The target is the 16S rRNA (guanine(966)-N(2))-methyltransferase RsmD from Chloroflexota: MTAQGGTLRIIAGDHRGRRIAVPPAGTRPMTDRVRESLFGVLEPRIVGARFADLCAGSGAVGIEALSRGAVHALFVERSRDAVAIIQANLLALKLTERATLQGADALVALDAPGASFDLIVADPPYDDAALAEGILARCAAPGGPLADEGLLALTGRTRPGNLPLALPEGLRCVRTLIYGDSCVDLMERTEITRAEVGNE

The starting binder is a nanobody of 113 residues: DVQLVESGGGLVQPGGSLRLSCAASESISRRSSFAWYRQGPGEQRELVAVIRSNGDTYYADSVKGRFTISRDNAKNMVYLLMSNLRPEDTAVYYCNRRLRGPWGQGTQVTVSS

The predicted pose of the binder on its target:
Amino acid sequence: MTAQGGTLRIIAGDHRGRRIAVPPAGTRPMTDRVRESLFGVLEPRIVGARFADLCAGSGAVGIEALSRGAVHALFVERSRDAVAIIQANLLALKLTERATLQGADALVALDAPGASFDLIVADPPYDDAALAEGILARCAAPGGPLADEGLLALTGRTRPGNLPLALPEGLRCVRTLIYGDSCVDLMERTEITRAEVGNE
Amino acid sequence: DVQLVESGGGLVQPGGSLRLSCAASESISRRSSFAWYRQGPGEQRELVAVIRSNGDTYYADSVKGRFTISRDNAKNMVYLLMSNLRPEDTAVYYCNRRLRGPWGQGTQVTVSS
């Protein structure tokens, strides 16, 4: 329990009912309702997944994934205070061996060589369009951080008139979850010809 | 969508071995991740093993140390070698691209004395 930030509850899985600390600042954390709904949709994909929690905040999303059976979760967060909270939460839940924590910009983390994720959840600040666009571009790229069969969930403001999110080539939206003024777009990579991907 | 066809199931005694095969219809198998799932009578389908395009693997705790997933990209094949089989391994086994695309008919594995 922090003096200002309060706690969040893990909804399901091995850590169901455990509470984690949240950063004290007035950020826009994903609500319990949104997190429960999102993970209901992700449920068939969680067990065995390599998971990335971008702009992780308290780490609630990545910890929920680990609780539900993800094999490993990457947590990426720029804020030093948030990084400290994520580290403390992981230690308290004995999840450090199944987690990687990076105090970094999300785009720098996504540019790191080698890693490929089955599920990426990104909750960038709504007023940072460049960050959201950068995440989309990297996930769209063949051989990038989103696995060929992977799914990207990106939070944002609900768009007027239910307009679809503008996507780069290489991604398609498979579902949009709407929660009043916020939404989560679920995207996968389009099928790719051999000519569009270098030799493997 | 890519078509995946499972084969190699059968009746085996406890402690026995079987090798399941999964044939992919198209050339995307080199970059695709593949997984084996199983479903026992009246149960939900559960993940058994994953092999990723880079060769990394994952195994459910219930099969770790007994099952081996592998792939032959030249033949567009994925395999599941099952050793030291137990009655609780009895199920229909399915191959899939990590829940992308339709399910095949599966292949039945029955472990009984």
């Amino acid at each position: 329990m922090t003096a200002q930030g309060g706690t969040l509850r893990i909804i399901a899985g091995d850590h169901r009912g455990r509470r984690i600390a949240v950063p004290p600042a007035g950020t826009r954390p994903m609500t319990d309702r949104v997190r429960e709904s999102l993970f209901g949709v992700l449920e068939p994909r969680i067990v065995g997944a390599r998971f990335a929690d971008l702009c992780a905040g308290s780490g609630a999303v990545g910890i929920e994934a680990l609780s539900r059976g993800a094999v490993h979760a990457l947590f990426v967060e720029r804020s030093r205070d948030a990084v400290a909270i994520i580290q403390a939460n992981l230690l308290a839940l004995k999840l450090t061996e199944r987690a990687t924590l990076q105090g970094a910009d999300a785009l720098v983390a996504l540019d790191a060589p080698g890693a490929s994720f089955d599920l990426i959840v990104a909750d960038p600040p709504y007023d940072d369009a460049a960050l959201a666009e950068g995440i989309l571009a990297r996930c769209a790229a063949p051989g990038g951080p989103l696995a060929d069969e992977g799914l990207l969930a990106l939070t944002g403001r609900t768009r007027p008139g239910n307009l679809p999110l503008a996507l780069p080539e290489g991604l398609r939206c498979v579902r949009t979850l709407i929660y009043g003024d916020s939404c989560v777009d679920l995207m996968e990579r389009t099928e790719i010809t051999r000519a569009e991907v270098g030799n493997e | 969508d890519v078509q995946l066809v499972e084969s190699g199931g059968g009746l085996v005694q406890p402690g026995g071995s079987l090798r399941l095969s999964c044939a992919a219809s198209e050339s995307i198998s080199r970059r695709s991740s593949f997984a084996w799932y199983r479903q026992g009578p009246g149960e939900q389908r559960e993940l058994v093993a994953v092999i990723r395009s880079n060769g990394d693997t994952y195994y459910a705790d219930s099969v770790k140390g007994r099952f081996t997933i592998s792939r032959d990209n030249a033949k567009n094949m994925v395999y599941l070698l099952m050793s030291n089989l137990r009655p609780e391994d009895t199920a229909v086994y399915y191959c899939n691209r990590r829940l992308r695309g339709p399910w095949g008919q599966g292949t039945q594995v029955t472990v009984s004395s």

The site includes a helix end and loop at target P44 to A49, the strand residue R50, and V71. It also has an acidic side, formed by target D118, D148, E149, E188 and E191. The starting nanobody meets these acids with R31 in CDR1, R52 in CDR2, and R97, R98 and R100 in CDR3, while its L47, Y58 and L99 supply packing contacts.

Numbering runs sequentially along each chain and follows no antibody scheme. All structures and binding outcomes here come from computation, and none has been measured. Each variant is built on the best design so far, called the parent.

S27→V + R52→K + R98→F + R100→G is expected to be a much weaker binder than the starting design. In the parent, R52 and R98 form salt bridges with target D118, and R100 pairs with target E188 and E191, while S27 has no steady partner. The variant cannot be placed reliably on the target. Losing two positive charges from CDR3 is a plausible cause, though the four changes cannot be separated.

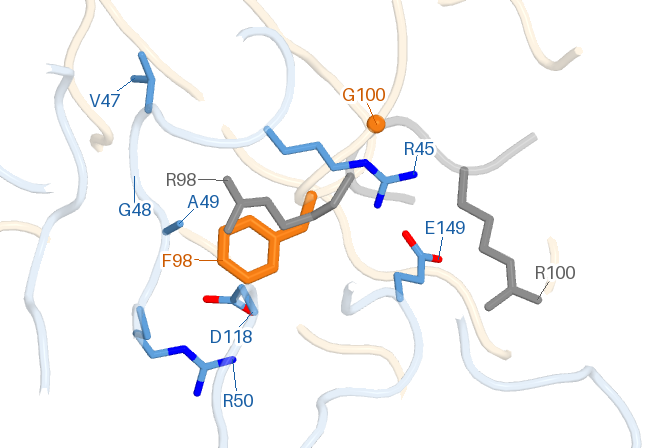
R98→F and R100→G are shown near target V47, G48, D118 and E149, with old side chains gray, new ones orange and target residues blue. In every panel, a dashed line is a polar contact in that particular model; the description keeps to bonds found in a majority of the models.

With I28→L + Y58→K, the expectation is a far weaker binder. The parent's I28 makes no lasting contact, but Y58 in CDR2 rests against target G48 and V71. No dependable pose emerges for the variant. Lysine replaces a broad ring with a flexible, charged chain, which may suit that nonpolar patch poorly.

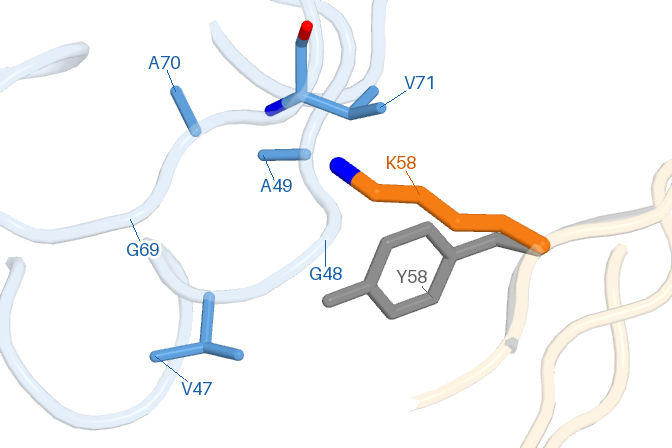
Y58→K is laid onto the parent's pose beside target G48 and V71.

R31→K + R97→H should bind much more weakly, according to the prediction. Binder R31 forms salt bridges with target D148 and E200, and binder R97 with target E149 and E191. Lysine keeps the charge but offers fewer hydrogen-bonding directions, and histidine is shorter and mostly neutral. Both could loosen the pairing, although the variant's own contacts are uncertain.

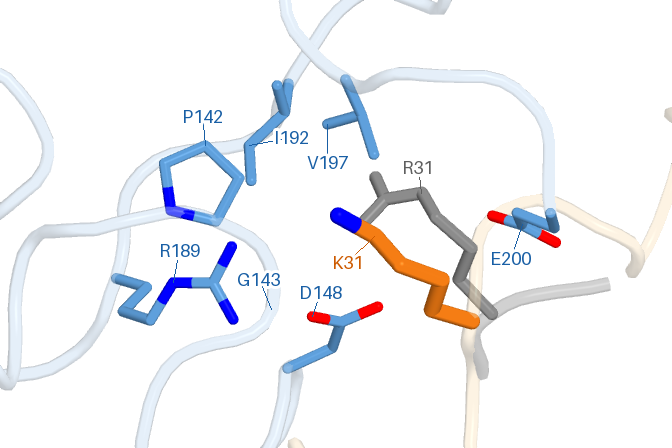
R31→K is overlaid on the parent's pose near target D148, R189 and E200.

A much weaker binder is also expected from R52→K + L99→S + R100→K, for which no clear arrangement is found. The parent's L99 lies against target P44 and R45, and serine has little surface to offer there. Both lysines preserve the charge facing target D118, E188 and E191, so keeping the net charge appears insufficient to keep the interface.

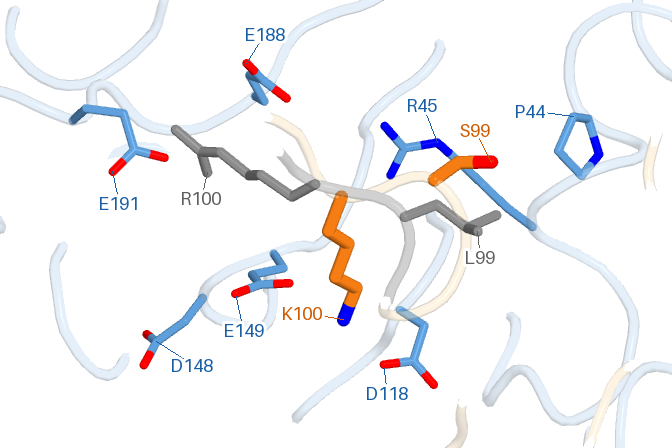
R100→K and L99→S appear with target P44, R45, E188 and E191.

R31→M + R98→H + L99→M + R100→E is predicted to be a far weaker binder. Three arginines that form salt bridges disappear together, and position 100 becomes negative where the parent faces target E188 and E191. Lost attraction and added repulsion are reasonable suspects. Without a trustworthy pose, it is unclear whether M99 can take over leucine's packing.

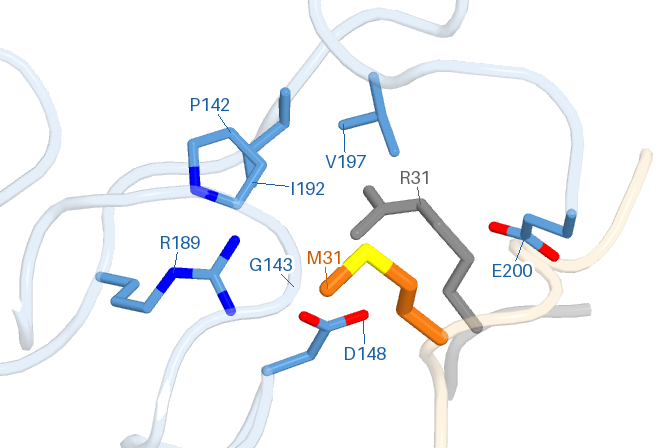
R31→M is superimposed on the parent's pose, with target D148 and E200 nearby.

For S32→N + Y58→V + R100→A, expected binding is much weaker, and the binding geometry is unresolved. The parent's S32 hydrogen-bonds to target E149, its Y58 covers target G48 and V71, and its R100 reaches both acidic side chains and target backbone. Shortening the last two probably removes support from two loops at once.

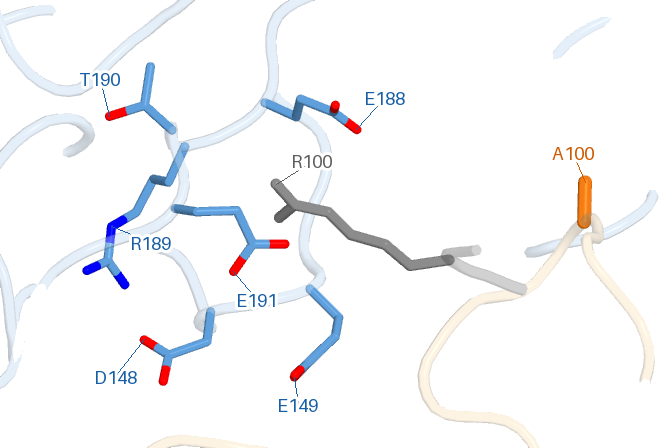
R100→A is placed on the parent's pose among target D148, E188, R189 and E191.

R52→Y + N54→D + D56→S + L99→N is expected to be a stronger binder and becomes the parent. Like the arginine before it, Y52 lies against target R50 and hydrogen-bonds to the backbone of target G48. It gives up the salt bridge to target D118, but also removes a positive charge beside target R50, which may explain the gain.

Binder positions 54 and 56 have no steady contacts before or after, and N99 only grazes target P44 and R45. Elsewhere, binder R31 leaves target D148 and the like charge of target R189. No single change can take the credit.

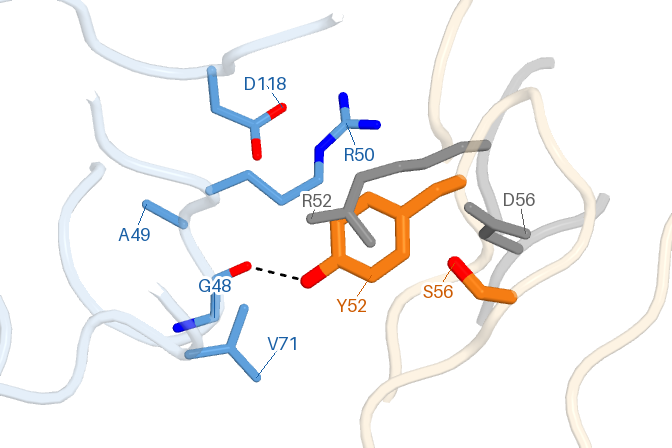
R52→Y and D56→S are drawn with target G48, R50 and D118.

R30→S + S33→T + R98→L yields a binder expected to be stronger than this new parent, and all three changes carry forward. Before the change, R98 touches target E149 and hydrogen-bonds to the backbone of target V47. L98 instead fits against target G48, A49 and D118. Binder position 33 switches its hydrogen bonding from target E149 to D118, and S30 gives up only a glancing contact with target E200.

Around them, binder D54 gains a salt bridge to target R50 and binder S53 a hydrogen bond to target S116, while binder R97 loses its bridge to target E191. One reading is that leucine fills the space against the loop while threonine gives the adjacent acid a polar partner.

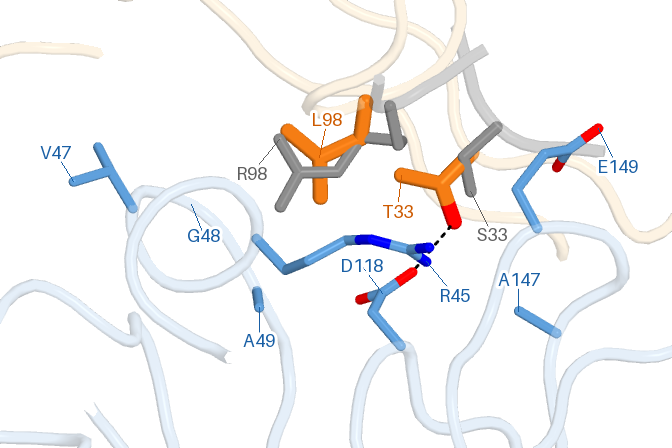
R98→L and S33→T are shown against target G48, A49, D118 and E149.

S56→D + Y58→R is expected to make a much weaker binder. D56 turns a hydrogen bond with target R50 into a salt bridge, and R58 still touches target V71, although binder L98 loses contact with target D118. These contacts do not readily explain so large a drop. An added salt bridge is no guarantee of a better design.

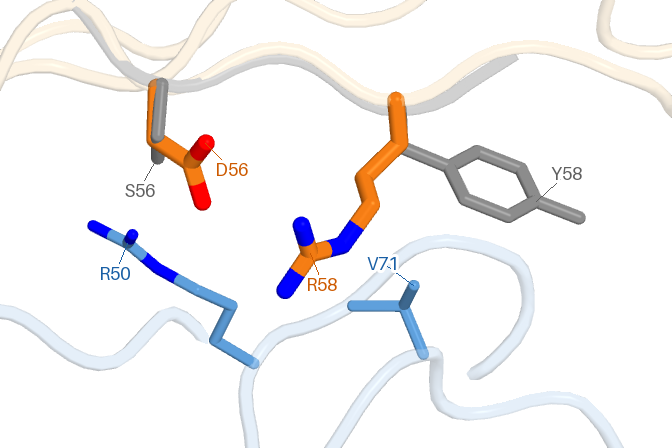
Y58→R and S56→D appear beside target R50 and V71.

The variant S32→L + T33→S + Y52→F + N99→D comes out as a far weaker binder in the prediction, with no reliable placement. Leucine and phenylalanine lack the hydroxyls available for the parent's hydrogen bonds to target E149 and G48, while serine lacks the methyl group that may orient T33 toward target D118. In this parent, N99 sits against target P44 and R45 and hydrogen-bonds to the backbone of target R45 and V47. Aspartate cannot donate hydrogen bonds as that amide can, which may add to the loss.

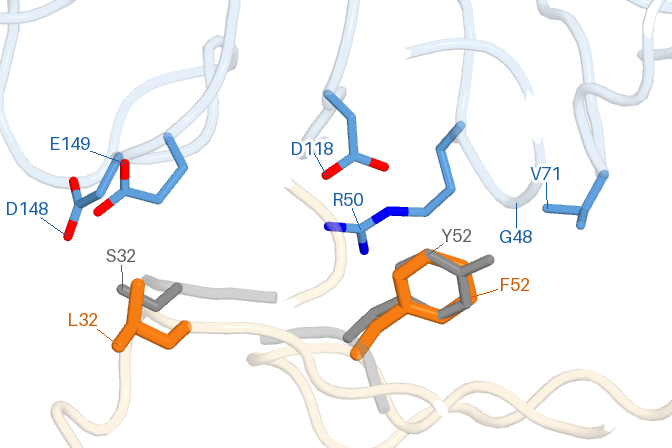
Y52→F and S32→L are pictured with target G48, R50 and E149.

From T33→H + D54→N + N99→L + R100→K, a much weaker binder is expected. The changes affect the parent's links to target D118, R50, the R45 and V47 backbone, and E188, respectively, and the new contacts cannot be established. N54 and L99 both occur in the starting design, so neither seems incompatible with the site in itself. Disturbing several polar contacts together is the likelier problem.

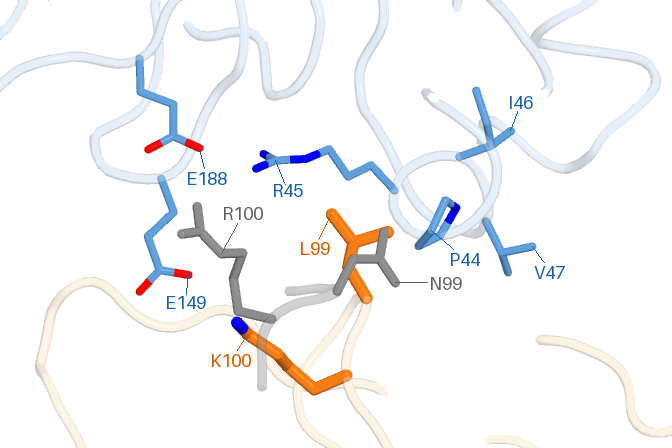
N99→L and R100→K are shown near target P44, R45, V47 and E188.

S29→D + D54→T + S56→N is modelled as a far weaker binder and settles into no convincing pose. The parent's S29 hydrogen-bonds to target D148, so aspartate there would bring two acids together. In CDR2, D54 and S56 both hold target R50, and threonine removes the negative charge from that pair. Either effect could contribute.

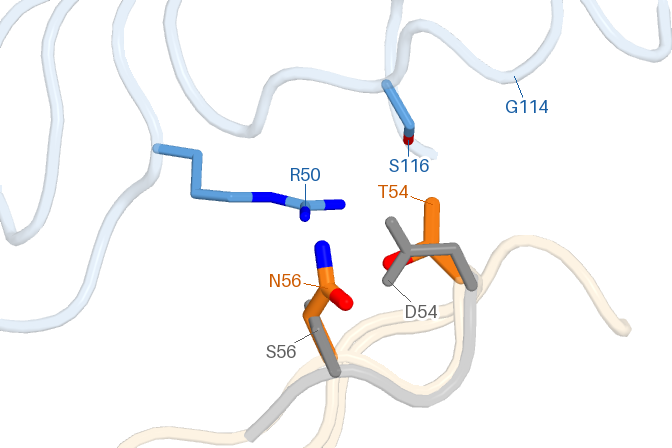
D54→T and S56→N are laid onto the parent's pose near target R50 and S116.

D54→N + N99→P is likewise expected to bind much more weakly. The variant's placement is uncertain, but neutral N54 cannot keep the salt bridge to target R50. Proline has no donor to offer the backbone of target R45 and V47, and it may also distort CDR3.

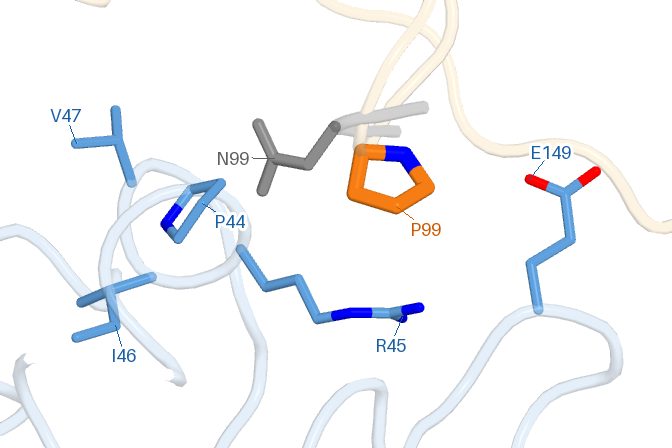
N99→P is drawn beside target P44, R45, I46 and V47.

With S29→R + T57→A, the design is expected to be a stronger binder, and it becomes the parent. R29 rests against target D148, where serine made a hydrogen bond, and nearby binder R31 gains a backbone hydrogen bond to the same aspartate. Position 57 has no steady target contact with either side chain. The contacts suggest that CDR1 sits better on this acidic loop, though an indirect contribution from A57 remains possible.

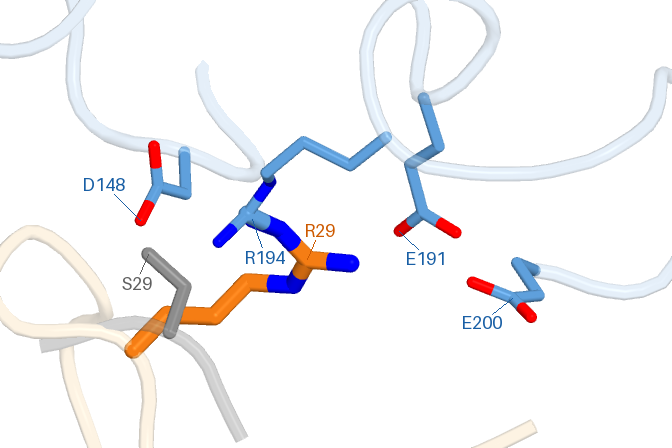
S29→R is shown with target D148, E191, R194 and E200.

Y52→W + R97→M + L98→F + R100→K gives what is expected to be a much weaker binder. Packing largely survives: W52 touches target R50 and D118, exchanging a hydrogen bond to target G48 for one to D118, and F98 keeps leucine's neighbors. However, M97 and K100 both lie against target E149 without the former salt bridges to target E149 and E188. Binder R29 and R31 also lose packing and backbone hydrogen bonds, respectively, at target D148. Larger rings apparently do not make up for these losses.

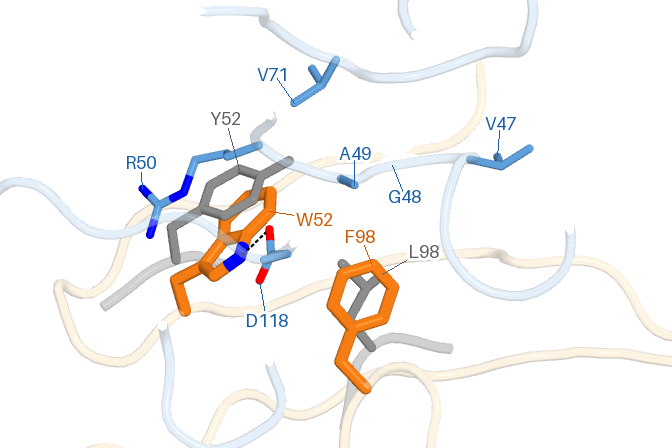
L98→F and Y52→W appear among target G48, A49, R50 and D118.

For R31→T + S53→A + L98→I, the prediction is a far weaker binder. The parent's R31 reaches the backbone of target A115 and G144 and lies along target G143 and D148, whereas T31 makes only a hydrogen bond to D148. A53 loses a faint touch on target S116, and I98 moves from target G48, A49 and D118 to E149. The whole binder shifts, breaking the links from its T33 to target D118 and its D54 to target R50. Shorter reach at 31 or different branching at 98 may be responsible.

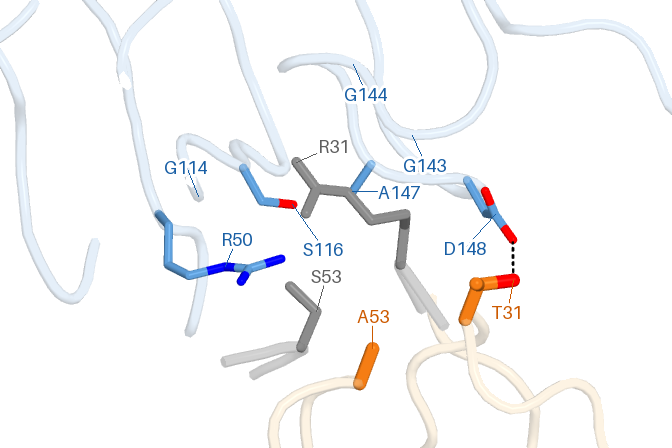
R31→T and S53→A are drawn with target S116, G143, G144 and D148.

The best design overall carries S29→R + R30→S + S33→T + R52→Y + N54→D + D56→S + T57→A + R98→L + L99→N. It is expected to be a much stronger binder than the starting nanobody, and its interface is predicted with confidence.

Its sequence is: DVQLVESGGGLVQPGGSLRLSCAASESIRSRSTFAWYRQGPGEQRELVAVIYSDGSAYYADSVKGRFTISRDNAKNMVYLLMSNLRPEDTAVYYCNRLNRGPWGQGTQVTVSS

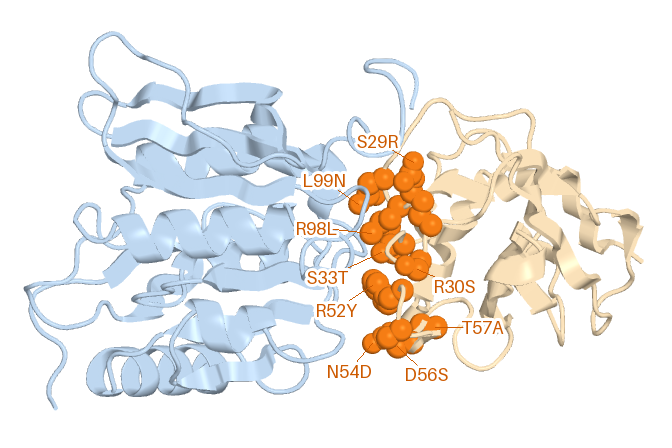
The final complex is shown with the target pale blue, the binder pale orange and the side chains that differ from the start as orange spheres.

The predictions favor a binder that matches each part of this site separately. On the acidic side, they favor arginines at binder positions 29 and 31 against target D148, at 97 against target E149 and at 100 against target E188. The small hydroxyl side chains of binder S32 and T33 add hydrogen bonds to target E149 and D118. Around the positive target R50, the preferred binder combination is a neutral tyrosine at 52, an acid at 54 and serine at 56.

Along target P44 to A49, the predictions favor binder leucine at 98 for packing and asparagine at 99 for hydrogen bonds to the backbone. Binder framework L47 and CDR2 Y58 cover target V47 and V71.

They disfavor variants that replace binder R31, Y58, R97 or R100, even with lysine for arginine, as well as those that remove the acid at 54 or put one at 29. Because every variant combines changes, these preferences are best supported as a set.